Mutations in a minibinder against an SRPBCC family protein

An arginine in a surface loop marks the binding site on this target, an SRPBCC family protein from Thermoleophilia. Its side chain offers both a positive charge for pairing and a long flank for packing. Around it lie other arginines and a nonpolar patch of leucine and alanine.

Target sequence: MRQVTVDTVISASPEEVFDFVADLSQRPSFCDHYLKDYRLARANPVGMGAAARFLLDGPVFRERAGLAVVECERPRRIVEEGSMGRRGRSRLAAVYEFFQEEDGKTRVQLTTHSEPATAIDRLRQRGAHGWVKRQTNKALDRLKQTLEEPGREPLTRVTMAGYDPAKAPRFGGHVPARRKPASADG

Starting binder, 64 residues: QYDDDREYDYDDPADFAAFQRDSLIVLKERYSDPAARRRKADRLFPSVRNDPRYQRIYREVFGE

Predicted complex (target, then binder):
Amino acid sequence: MRQVTVDTVISASPEEVFDFVADLSQRPSFCDHYLKDYRLARANPVGMGAAARFLLDGPVFRERAGLAVVECERPRRIVEEGSMGRRGRSRLAAVYEFFQEEDGKTRVQLTTHSEPATAIDRLRQRGAHGWVKRQTNKALDRLKQTLEEPGREPLTRVTMAGYDPAKAPRFGGHVPARRKPASADG
Amino acid sequence: QYDDDREYDYDDPADFAAFQRDSLIVLKERYSDPAARRRKADRLFPSVRNDPRYQRIYREVFGE
Repeated sequence: MRQVTVDTVISASPEEVFDFVADLSQRPSFCDHYLKDYRLARANPVGMGAAARFLLDGPVFRERAGLAVVECERPRRIVEEGSMGRRGRSRLAAVYEFFQEEDGKTRVQLTTHSEPATAIDRLRQRGAHGWVKRQTNKALDRLKQTLEEPGREPLTRVTMAGYDPAKAPRFGGHVPARRKPASADG
Repeated sequence: QYDDDREYDYDDPADFAAFQRDSLIVLKERYSDPAARRRKADRLFPSVRNDPRYQRIYREVFGE
């Protein structure tokens, strides 16, 4: 297993931080430095089943990936699961946890995990550990800046949801089927 | 309305158009203010803002 955990403290309530993170249309505001070509996979970007696909373009790898929200417990926890690589063979997860701190602050913990399918994937993912830690630390720093300093204007070059003809299509990650907890209404 | 479970293939132009329509329906359900709808739509679809096909979809969803 390849796992990275990072955290930060944000001067905002757990509900405010949770609600910002849980809306995938806002994800690029703190993740566009490493989640490239971030595209919503489903039309509703908030809550259980919200999903996105993106390009992980690191120093020694370039993989299409996809994640969907499979657990969403406001204001404490968001779990995203999915896959990357050819036919989606490497599994991915991201877990956001939000802990109330003193003075109305929130500690945000991001745990990322990948489960390689082959020995080559295992070696590649091991070599990417430091890069992932750096990128996810930067993501939490950017999240903190965004929530503590309103009015920032960071995202003019990011395609949130849409076709971008300048980027060649590639085989992509798979997202889990939408989980409907006994829901038949819809 | 839109199907919550639908996933879209952006490489298929018809499927991408359906994603645009369904995403705008989500905005219509969340926001009643036309200016807010426009700002959110422009943030979601910056690369096709001036595309006539997208503009037609926008008018069809919002009645504008």

The arginine is target R42. At the start, binder E7 forms salt bridges with it and with target R53, while binder Y8 rests against it. Binder Y10 meets target R39 and L40, and F19 and V26, on the binder's first helix, together cover target L40, A43 and N44.

Every complex here is a computed model, and every binding outcome is a prediction drawn from such models. Each variant is made from the best design so far, the incumbent, and compared with it.

1. K40E leaves the binder's predicted hold on the target tighter than that of the starting design. Neither lysine nor glutamate at this position in the second helix has a steady target contact. The pose shifts, parting binder D4 and D5 from target R178 and binder R30 from target V46. A more negative binder may suit an arginine-rich site, but the contacts do not explain the gain. K40E is carried forward.

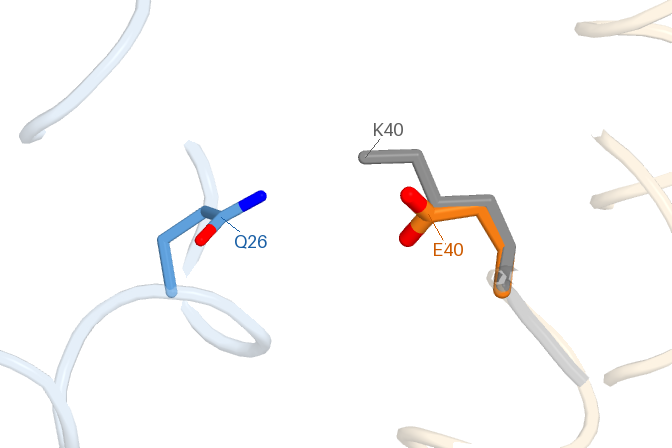
K40E near target Q26, with the old binder laid onto the new pose, the old side chain gray, the new one orange and the target residue blue. Only one of the repeated predictions is pictured each time, with dashes for its possible hydrogen bonds; the text follows the consensus of the predictions, so the two can differ.

2. The D5Y variant is predicted to bind far worse than the incumbent. In the incumbent, D5 of the binder's N-terminal loop lies against target K167 and forms a salt bridge with it. Tyrosine, in a shifted pose, keeps the packing and adds a hydrogen bond to the backbone of target D164. That bond is apparently a poor exchange for the charge pair.

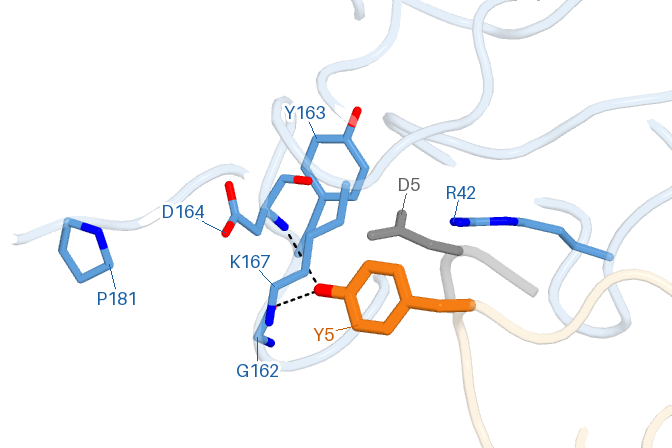
D5Y with target Y163, D164 and K167.

3. The mutations are V26Y and R39N, and the computed effect is a far looser hold. Binder V26 sits against target A43 and N44, whereas binder R39, in the second helix, has no steady partner. The variant cannot be placed on the target with confidence. Tyrosine may be too bulky for the valine's place, although neither mutation is tested alone.

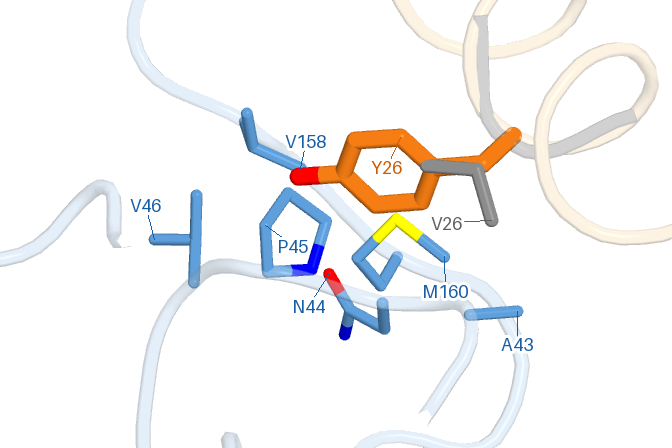
V26Y laid onto the earlier pose, with target A43, N44 and V46.

4. R6N and E29D are evaluated together, and the result is expected to bind far more loosely than the incumbent. Binder R6, in the loop, only grazes target A41 and R42, and E29, in the first helix, just reaches target A161. No reliable pose emerges for the variant, and such marginal contacts do not account for so large a loss.

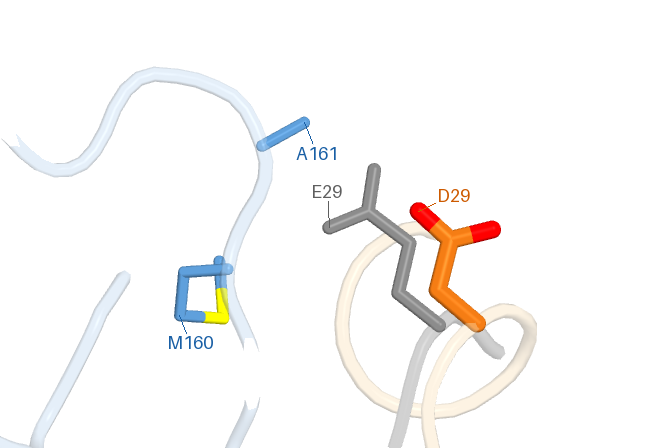
E29D laid onto the earlier pose, with target M160 and A161.

5. Variant Y10E shows a large loss in predicted affinity. The tyrosine, in the binder's loop, lies against target R39 and hydrogen-bonds to the backbone of target L40. Glutamate might seem a natural partner for an arginine, yet it leaves the pose uncertain. The position probably needs the ring and the reach of its hydroxyl more than a complementary charge.

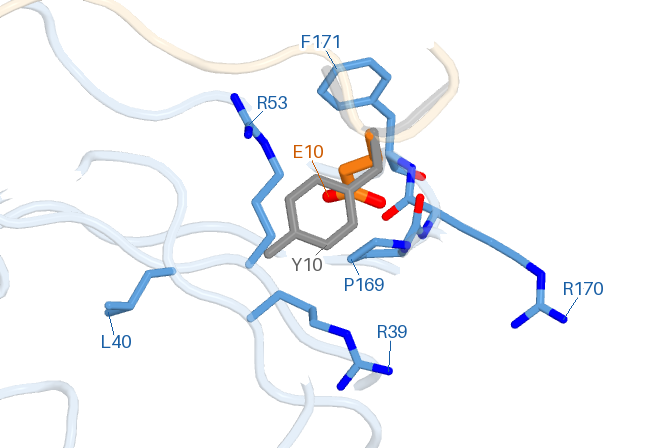
Y10E with target R39, L40 and R53.

6. The binder with R6D is a far weaker candidate than the incumbent in the model. An arginine at the fringe of target A41 and R42 becomes an acid, and no trustworthy pose remains. The contacts offer little explanation, but added negative charge is evidently no general recipe for this site.

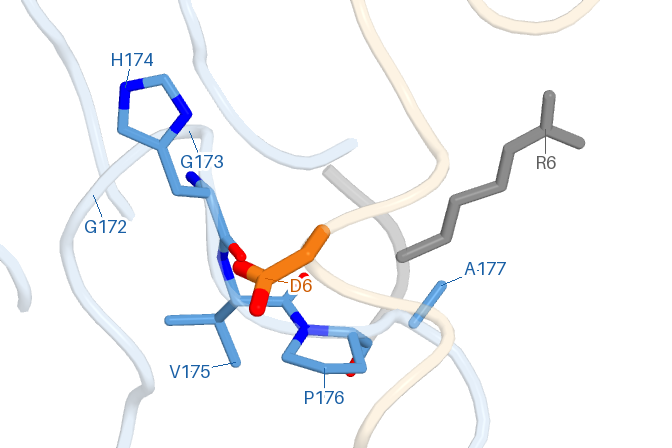
R6D laid onto the earlier pose, with target G172 through A177.

7. R6H with E29D leaves the predicted hold far looser than the incumbent's. The light contacts of binder R6 with target A41 and R42, and of binder E29 with target A161, again give way to an unresolved pose. Asparagine, aspartate and mostly neutral histidine all remove the positive charge at position 6, which may help to organize the binder's loop. Only R6D isolates that position, so the part played by E29D is unknown.

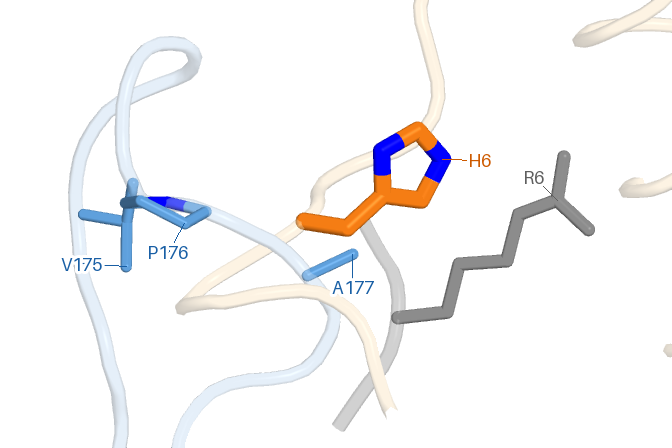
R6H laid onto the earlier pose, with target V175, P176 and A177.

8. The variant carrying E7F and D11M is computed to bind far worse than the incumbent. Both acids belong to the binder's loop, where E7 pairs with target R42 and R53 and D11 brushes target R39. Nonpolar side chains cannot form salt bridges, and the variant finds no dependable placement. Lost charge pairing is a plausible cause, though the blame cannot be divided.

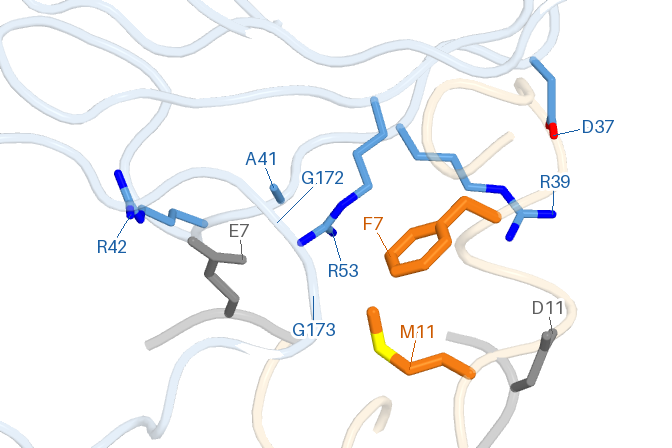
E7F and D11M laid onto the earlier pose, with target R39, R42 and R53.

9. The mutations are P46A and S47A, and the predicted effect is a tighter hold. In the incumbent, neither residue, in the loop after the second helix, has a lasting target contact. Afterward A46 still has none, A47 skims target G162 and Y163, and a shifted pose brings binder Y8 against target A43. The benefit may come from this reseating, and the credit belongs to the pair. Both join K40E in the incumbent.

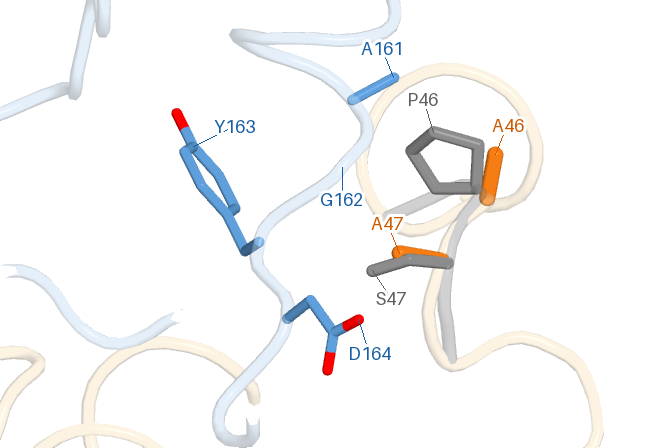
P46A and S47A with target A161 through D164, the old binder laid onto the new pose.

10. F19L yields a binder expected to be looser than the incumbent. The phenylalanine, on the first helix, spans target L40 and A43. Leucine, in an altered pose, retains only A43. It is similarly hydrophobic, so the breadth of the aromatic ring seems to be what this patch rewards.

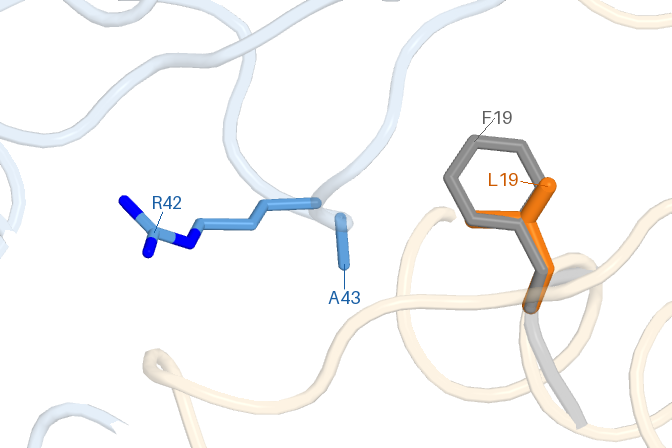
F19L with target R42 and A43, the old binder laid onto the new pose.

11. The variant with E7Y and L44Y shows a loss in computed affinity. Binder Y7 trades the salt bridges to target R42 and R53 for packing against A41, R42 and A51. In the second helix, Y44 settles against target S25, L40 and M160, which leucine only grazes, and forms a main-chain hydrogen bond with M160. As the pose moves, binder D4 gains a hydrogen bond and a salt bridge to target R42, while Y8 and F19 lose their packing against target A43. The new contacts seem not to repay those surrendered, though the mutations cannot be judged separately.

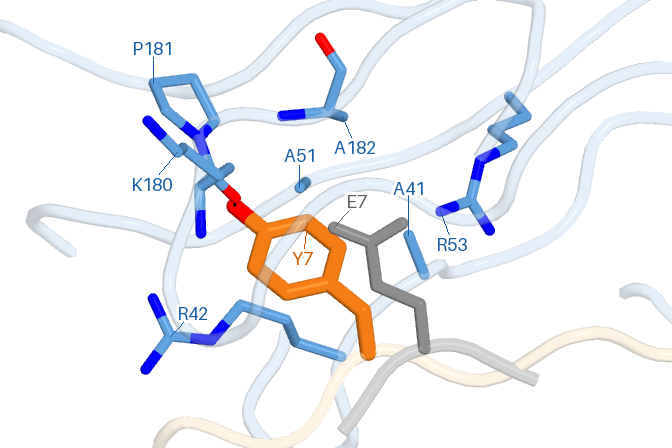
E7Y with target A41, R42, A51 and R53.

12. The binder with D4P is predicted to be a stronger candidate than the incumbent. Aspartate at this loop position lightly touches target R42 and N44, and proline, after a change of pose, touches R42 and P169 just as lightly. Direct contacts do not explain the gain. Proline restricts the backbone and may steady the loop that presents E7, Y8 and Y10. D4P is carried forward.

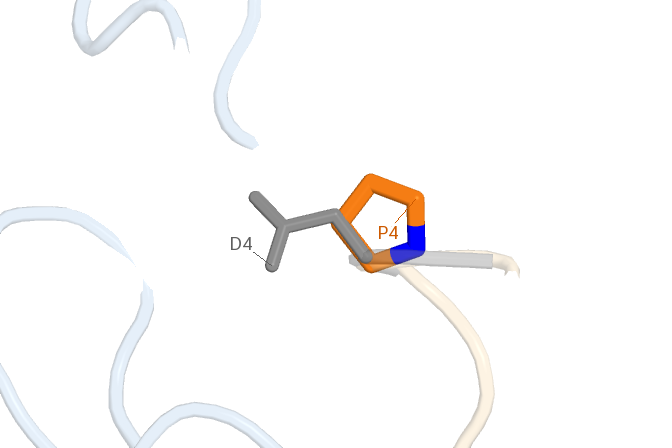
D4P, the old binder laid onto the new pose, with no target residue near enough to be drawn.

13. P4D with Y10L leaves the modelled hold far looser than the incumbent's. The restored aspartate engages target R178 through packing, a salt bridge and a backbone hydrogen bond, and in the shifted pose binder E7 leans on target R42. Binder L10 merely brushes target L40, lacking the tyrosine's hydrogen bond there and its packing against R39. Undoing a favorable proline and removing the tyrosine probably both contribute.

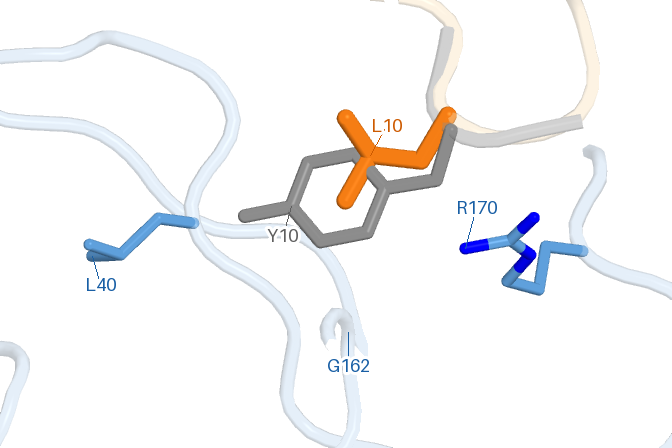
Y10L with target L40, G162 and R170, the old binder laid onto the new pose.

14. The variant combining Y10L and F19Y is predicted to bind worse than the incumbent. Binder L10 replaces the tyrosine's packing and hydrogen bond with glancing contacts to target R39, L40 and M160 through G162. Binder Y19 keeps target L40 and A43, adds R42 and M160, and hydrogen-bonds to the R42 backbone. Binder R30 gains packing against target V46 but loses its salt bridge to target D23. The loss at position 10 may outweigh any benefit at 19, but F19Y is not tested alone.

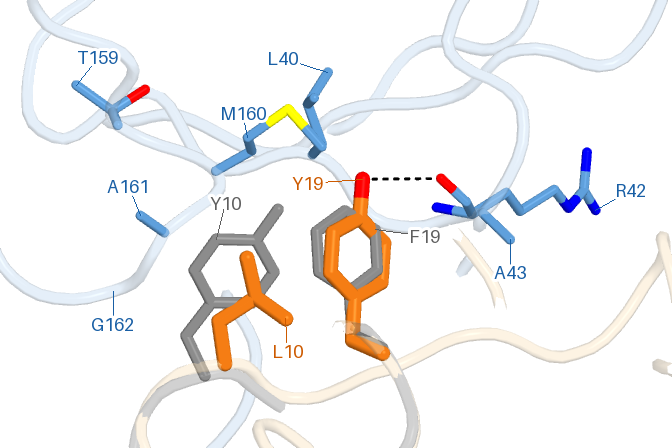
Y10L and F19Y with target L40, R42, A43 and M160.

15. The mutation is Y10P, and the expected effect is a looser hold. Proline still rests against target R39 but loses the hydrogen bond to target L40, and the pose shifts to bring binder R30 onto target V46. Glutamate, leucine and proline all lack a hydroxyl on an aromatic ring, which suggests that position 10 depends on that combination.

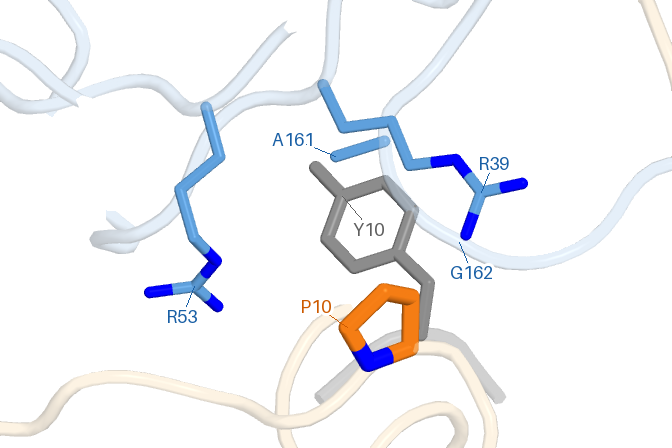
Y10P with target R39 and R53, the old binder laid onto the new pose.

16. S23A gives a binder predicted to be about as tight as the incumbent. Serine and alanine at this position in the first helix each make only faint contact with target A43, although the pose shifts. The serine hydroxyl appears to add little, and the incumbent stays as it is.

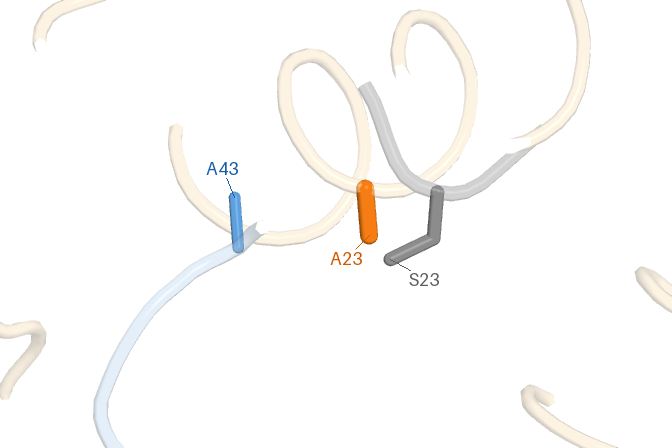
S23A with target A43.

The best design overall is variant 12, which carries D4P, K40E, P46A and S47A. It has a confidently modelled interface and is predicted to bind far better than the start.

Final sequence: QYDPDREYDYDDPADFAAFQRDSLIVLKERYSDPAARRREADRLFAAVRNDPRYQRIYREVFGE

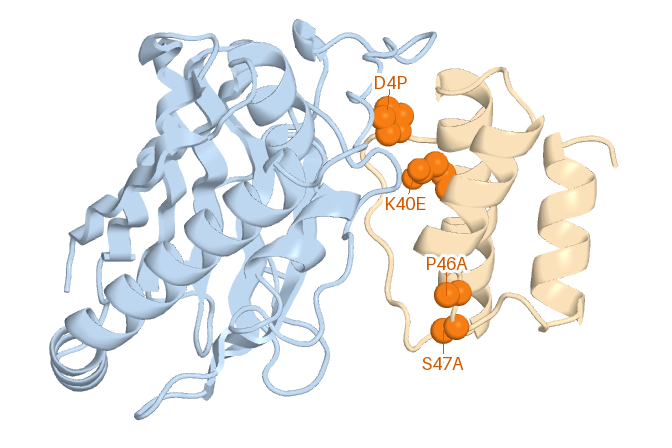
The final complex, with the target pale blue, the binder pale orange and the side chains that differ from the start as orange spheres.

Against this target, the predictions favor a binder loop that meets the arginines with both acids and rings. Binder E7 pairs with target R42 and R53, and D11 with target R39. Binder Y8 lies against R42 and forms a main-chain hydrogen bond with target A41, while Y10 links R39 to the L40 backbone. On the first helix, the preference is for an aromatic ring at 19 over target L40 and A43, and probably a compact nonpolar residue at 26 beside A43 and N44. Further contacts, untested by mutation, join binder Y2 to target A43, binder R30 to target D23 and M160, and binder R43 to target S25.

The predictions also favor proline at binder position 4, glutamate at 40 and the alanine pair at 46 and 47, despite their scant contact with the target. They disfavor replacing binder Y10 or R6, shrinking F19 to leucine and exchanging D5 for tyrosine. Aromatic residues in place of E7 also fare poorly, although they are seen only alongside other mutations.